Side-chain substitutions in a minibinder against a MerR-type helix-turn-helix protein

The starting design was a 68-residue helical minibinder that lay with its second and fourth helices against the target, an HTH merR-type domain-containing protein from Desulfobacterales. All structures and binding outcomes here were computed, and none was measured experimentally.

Target sequence: MNIQDYSIGDTAKFSGASMKQIRNWEAKGYIPTADRVVSGDRSYRRFNLKQLELITSIKNLLDEGYTLPAAAEKAASEMR

Starting binder sequence: MEEIYEAARRGNYRKTKSAVFFYLVRTGDVGIIERVKRRMSPEDRRKFEALLEELRDMLEAVIRRHAQ

Structure prediction before any mutation:
Amino acid sequence: MNIQDYSIGDTAKFSGASMKQIRNWEAKGYIPTADRVVSGDRSYRRFNLKQLELITSIKNLLDEGYTLPAAAEKAASEMR
Amino acid sequence: MEEIYEAARRGNYRKTKSAVFFYLVRTGDVGIIERVKRRMSPEDRRKFEALLEELRDMLEAVIRRHAQ
Repeated sequence: MNIQDYSIGDTAKFSGASMKQIRNWEAKGYIPTADRVVSGDRSYRRFNLKQLELITSIKNLLDEGYTLPAAAEKAASEMR
Repeated sequence: MEEIYEAARRGNYRKTKSAVFFYLVRTGDVGIIERVKRRMSPEDRRKFEALLEELRDMLEAVIRRHAQ
């Protein structure tokens, strides 16, 4: 098992963001589209370490009072 | 490294938890856990430990990978 292959549940638990927030951020383009892994009839999101770090940074900045667009831009810039 | 210890000293146990995790993924140096705990108050240490327990499976997987 790839230890850098995190489920949306693990990503939410680690970052403090809800699964709904993570899906919303992906849909709005604030985070990269997650890879999908097919298991049975379902497709599951898979997050790597950089995505985990980005999502965590966005959540921390939101908690500090940044708007989502500002938090996303700032988090991405700090990781480059 | 100093940023991790500074977060621990300031009582920012959530930031410390995240920094420790990413450090462990890069290095496998489990000694970081005790080093950050030494810089925390007893109360912050307990909260930090509770966060690590929540992440037990993720932490064990990282540690296991480095032990191979």

On binder helix 2, K17 hydrogen-bonded to the backbone of target F14, while S18, F21 and F22 packed against that residue. Binder F21 also reached target Y6, F22 met target L49, L52 and E53, and V25 touched target L49. On helix 4, L55 lay against target K13 and F14, M58 against target Y6, D10 and F14, and A61 and R65 against target I3. Each candidate was compared with the baseline, the best design up to that point.

Candidate 1. The R35->E change was predicted to hurt binding severely. Neither side chain made steady contact with the target from this helix 3 position. Binder S18 lost its packing on target F14, although binder R14 gained a salt bridge to target D63. The charge reversal may have acted indirectly, through the binder's fold or overall charge.

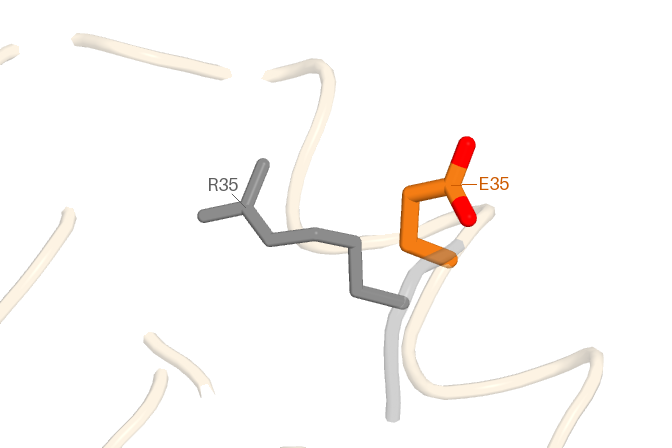
Close-up of R35->E, with no target residue near enough to draw; close-ups show the old side chain in gray, the new one in orange and target residues in blue. These views use one predicted model apiece and draw its polar contacts as dashes; the text counts only contacts that most of the models share.

Candidate 2. K15->L/S18->L/A19->L/R65->F gave what was likely a much poorer binder than the baseline. L18 reached beyond target F14 to E53 and T56, L15 grazed target N60, L19 made no steady contact, and F65 stayed on target I3. The pose shifted, separating binder F22 from target L52 and binder V25 from target L49. Added bulk may have displaced helix 2, but no single substitution could be blamed.

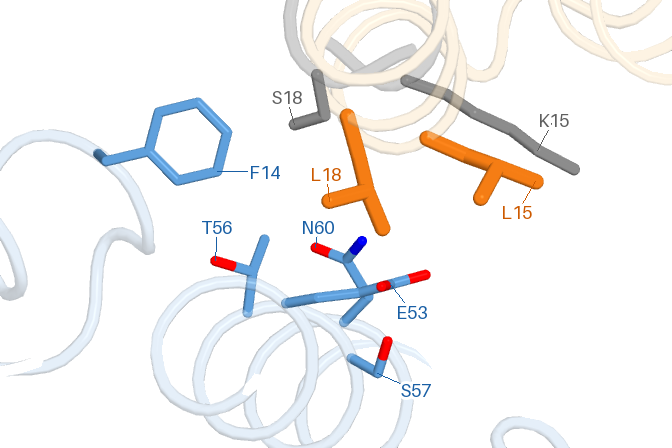
S18->L and K15->L with target F14, E53, T56, S57 and N60.

Candidate 3. K17->E/V25->A/A61->G/R65->K shifted predicted binding very unfavorably. E17 lacked the lysine's hydrogen bond to the target F14 backbone, while A25 still touched target L49. G61 and K65 left target I3 for Q4, which the glycine only brushed. Any of these substitutions could have contributed.

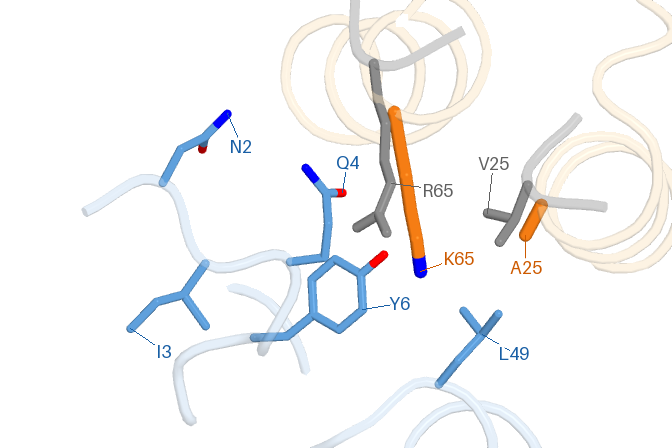
R65->K and V25->A with target N2, I3, Q4, Y6 and L49.

Candidate 4. The V36->A change hurt modelled binding. This helix 3 position had no steady target contact before or after, but binder M58 came off target F14, and the salt bridge from binder R14 to target D63 reappeared. The smaller side chain may have loosened the binder's own packing.

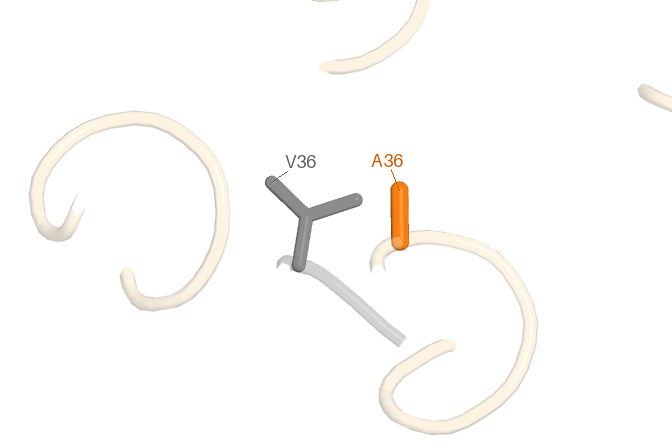
V36->A, with no target residue near enough to draw.

Candidate 5. With L55->M, the design was likely a better binder, and it became the baseline. The leucine had touched target K13 and F14; the methionine packed on F14 alone, and binder E54 took over at K13. Binder F21 replaced F22 against target L49. A flexible, unbranched side chain may have fitted more easily beside the target's aromatic ring.

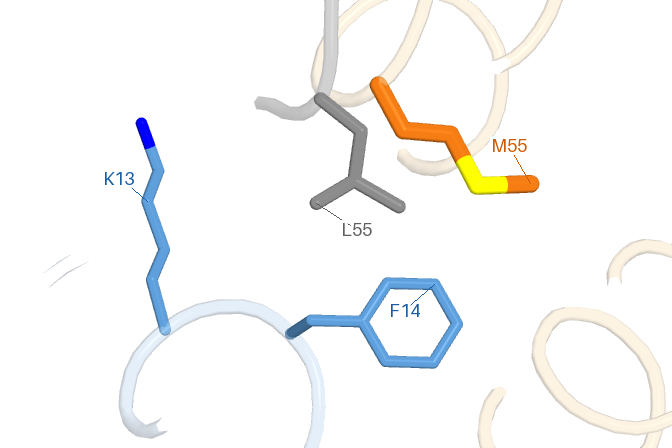
L55->M with target K13 and F14.

Candidate 6. S18->T, placed in the new baseline, moved predicted binding sharply downward. Threonine packed on target F14 as serine had, and binder F21 and M58 gained contacts. However, the baseline's salt bridge from binder K15 to target E64 was lost, as was the packing of binder F22 on target L52 and binder E54 on target K13. Even an extra methyl group appeared to disturb the fit.

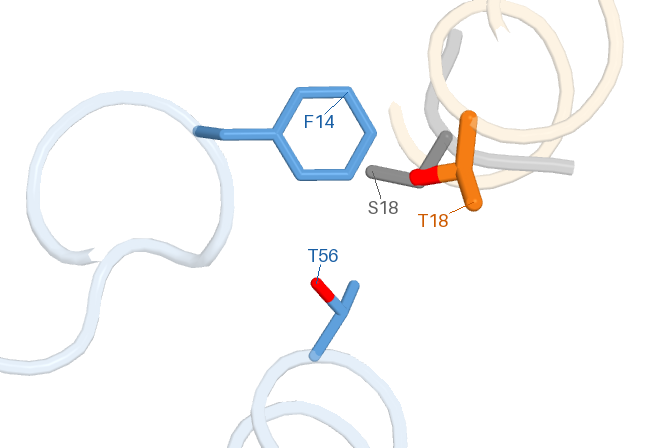
S18->T with target F14 and T56.

Candidate 7. The S18->Y change was expected to hurt binding greatly. The complex could not be modelled with confidence, so no new contacts could be assigned. As with threonine, the result suggested little spare room where the serine met target F14.

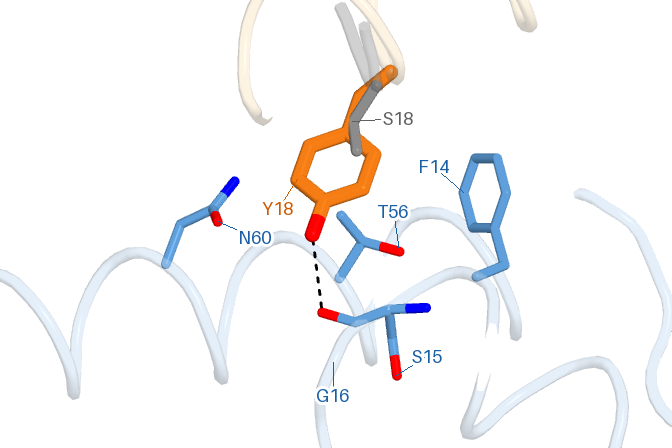
S18->Y with target F14, S15, G16, T56 and N60.

Candidate 8. K15->I gave a likely poorer binder than the baseline. The lysine on helix 2 had formed a salt bridge with target E64, whereas isoleucine only skimmed target N60. A short, uncharged side chain was probably ill suited to this polar edge of the site.

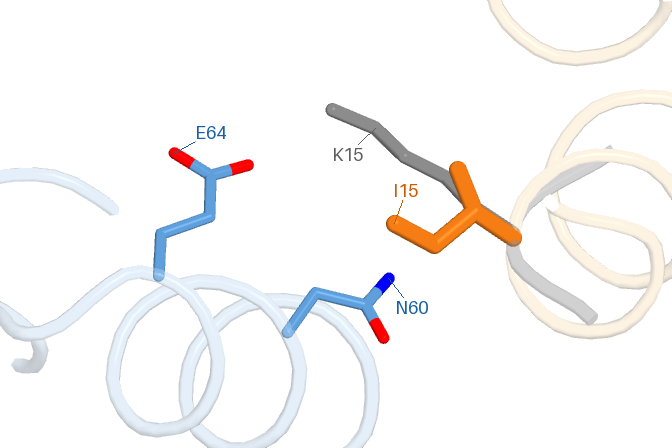
K15->I with target N60 and E64.

Candidate 9. F22->W shifted computed binding far below the baseline. The phenylalanine had nestled among target F14, L52, E53 and T56, but with tryptophan no reliable pose emerged. The larger indole ring may not have fitted that space.

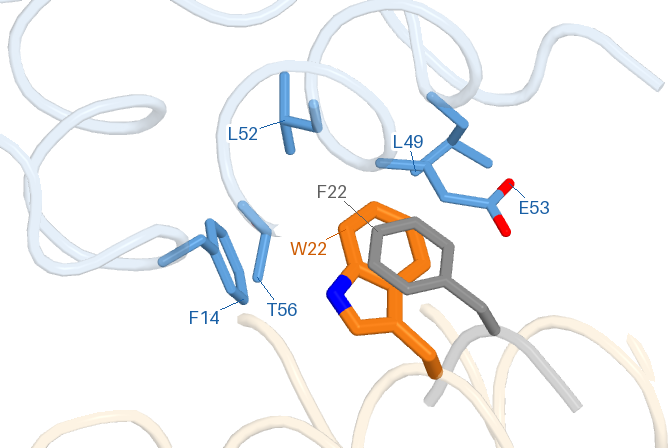
F22->W with target F14, L49, L52, E53 and T56.

Candidate 10. The K17->R change was predicted to hurt binding badly. Arginine kept the positive charge, the hydrogen bond to the target F14 backbone and the packing on that residue. The contacts did not explain the loss.

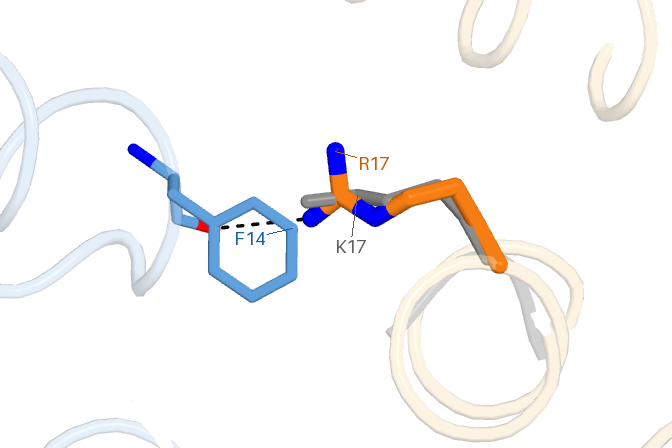
K17->R with target F14.

Candidate 11. M55->G produced what was likely a far weaker binder. Glycine made no steady contact where methionine had covered target F14, and binder K17 also stopped packing there. Removing the side chain probably left a gap, and glycine may also have destabilized helix 4.

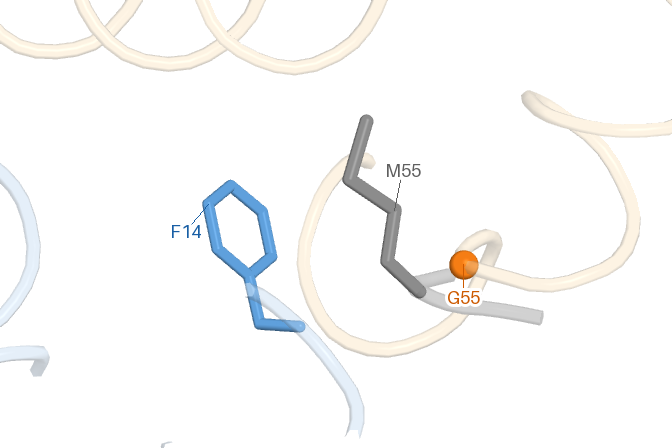
M55->G with target F14.

Candidate 12. K17->W/S18->H/F22->K/R65->M shifted predicted binding strongly for the worse, leaving no trustworthy pose. The first three substitutions altered residues that met target F14, and the last removed a salt bridge that R65 made with target D5 in this baseline. Crowding at position 18 and charge at position 22 were plausible causes, but their effects could not be separated.

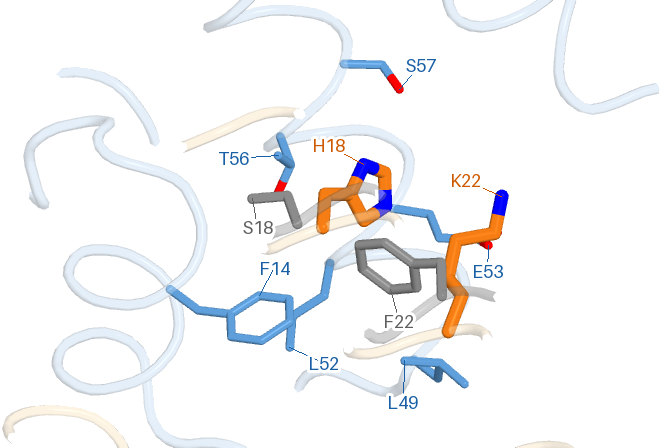
F22->K and S18->H with target F14, L49, L52, E53, T56 and S57.

Candidate 13. The R65->F change helped predicted binding and was carried into the baseline. Near the end of helix 4, the salt bridge to target D5 gave way to packing on target I3, and binder A61 gained contact with target M1. An aromatic ring apparently suited these nonpolar residues, a benefit that the other substitutions in candidate 2 may have masked.

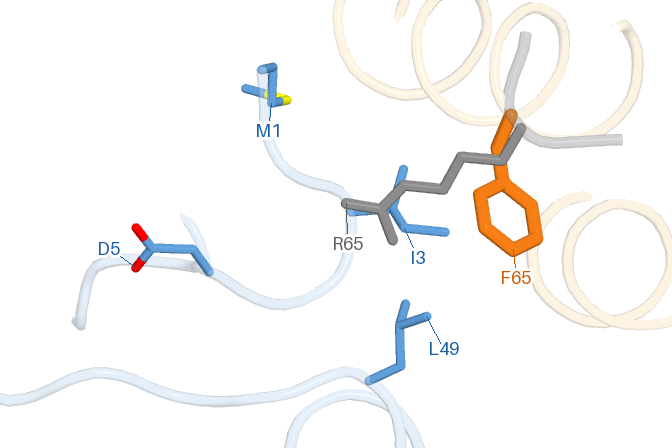
R65->F with target M1, I3, D5 and L49.

Candidate 14. M1->P/K17->A/A50->E/F65->E was likely a poorer binder than the baseline. Binder positions 1 and 50 made no steady target contact in either form, and A17 lost the lysine's hold on target F14. E65 still touched target I3, though a carboxylate was presumably a poorer partner for it. The salt bridge from binder R26 to target E53 and the packing of binder E54 on target K13 also disappeared. The cost could not be assigned to one substitution.

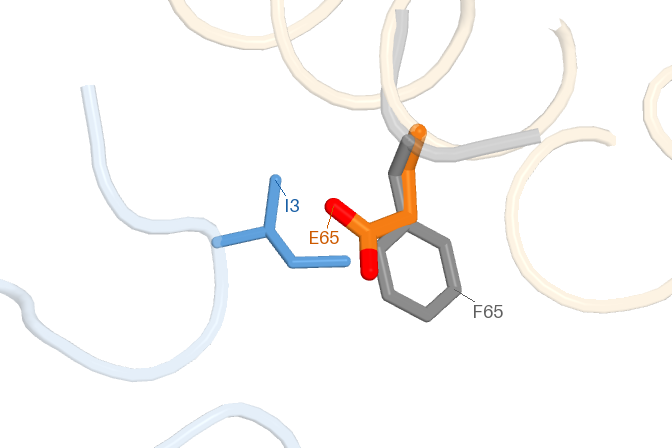
F65->E with target I3.

Candidate 15. E54->D had a large unfavorable effect on modelled binding. Glutamate had packed against target K13, but aspartate made no steady contact and the binder adopted a different pose. Because the charge was unchanged, the extra reach of glutamate seemed to matter.

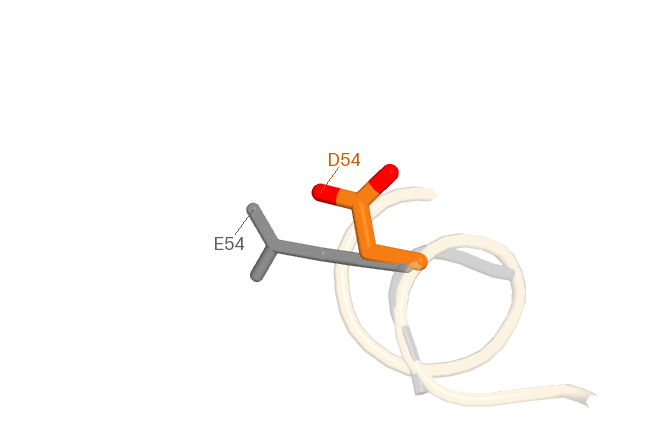
E54->D, with the old binder laid onto the new pose and no target residue near enough to draw.

Candidate 16. The K17->A/S41->K/M55->N/L59->F change was predicted to help binding, and all four substitutions entered the baseline. A17 lost its contacts with target F14, but N55 both packed on that residue and hydrogen-bonded to its backbone, and F59 reached it where leucine had not. Binder position 41, in a loop, still had no steady target contact. Binder R14 gained a hydrogen bond to the target F14 backbone, binder S18 bonded to target N60, and binder F21 packed on target L52, while binder R26 lost its salt bridge to target E53. The new backbone partners may have compensated for K17, although no substitution could be credited alone.

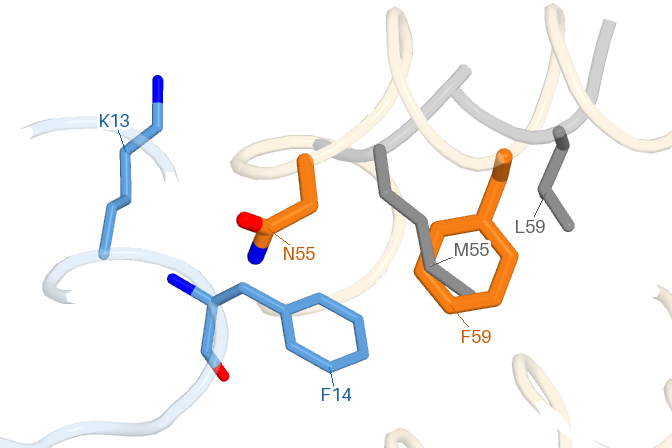
M55->N and L59->F with target K13 and F14.

Candidate 17. With V62->I, the binder was likely on par with the baseline, which was retained. Both side chains packed on target I3, and the added carbon brought no evident benefit.

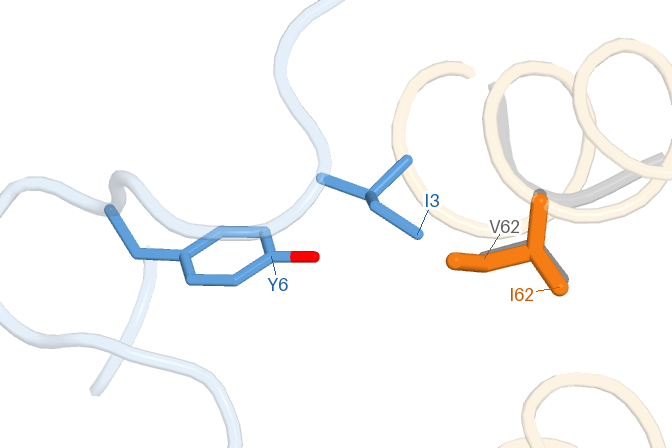
V62->I with target I3 and Y6.

The best design overall was candidate 16, which differed from the start by K17->A/S41->K/L55->N/L59->F/R65->F. It was predicted to bind far better than the starting design, and its interface was modelled with confidence.

Final binder sequence: MEEIYEAARRGNYRKTASAVFFYLVRTGDVGIIERVKRRMKPEDRRKFEALLEENRDMFEAVIRFHAQ

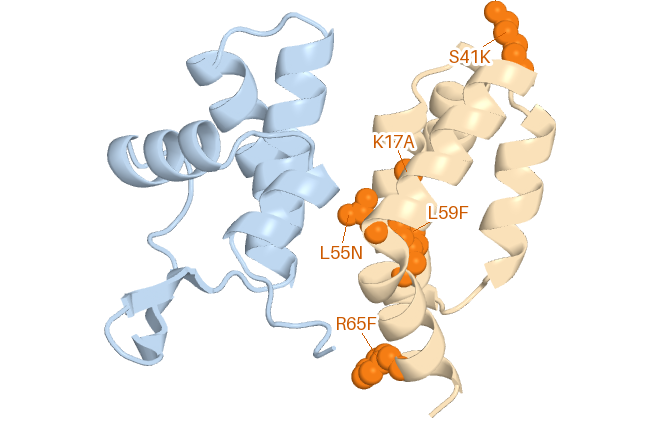
The final complex, with the target in pale blue, the binder in pale orange and side chains that differ from the start as orange spheres.

The predictions favored a binder that enclosed target F14, with aromatic rings at binder positions 21, 22 and 59, methionine at 58 and a small serine at 18. The target F14 backbone took hydrogen bonds, finally from binder R14 and N55. Position 55 appeared to need a side chain against the ring: methionine outperformed leucine, asparagine served in combination, and glycine fared poorly. Nonpolar residues suited the neighboring surfaces, with binder F21, F22 and V25 on target L49 and L52, and binder A61, V62 and F65 on target M1 and I3. At the polar edges, the predictions favored lysine at binder position 15 for target E64 and glutamate at 54 for target K13. They disfavored enlarging binder S18 or F22, shortening E54 and placing arginine at 17, and they argued for caution at R35 and V36, where substitutions were costly despite the lack of steady target contact.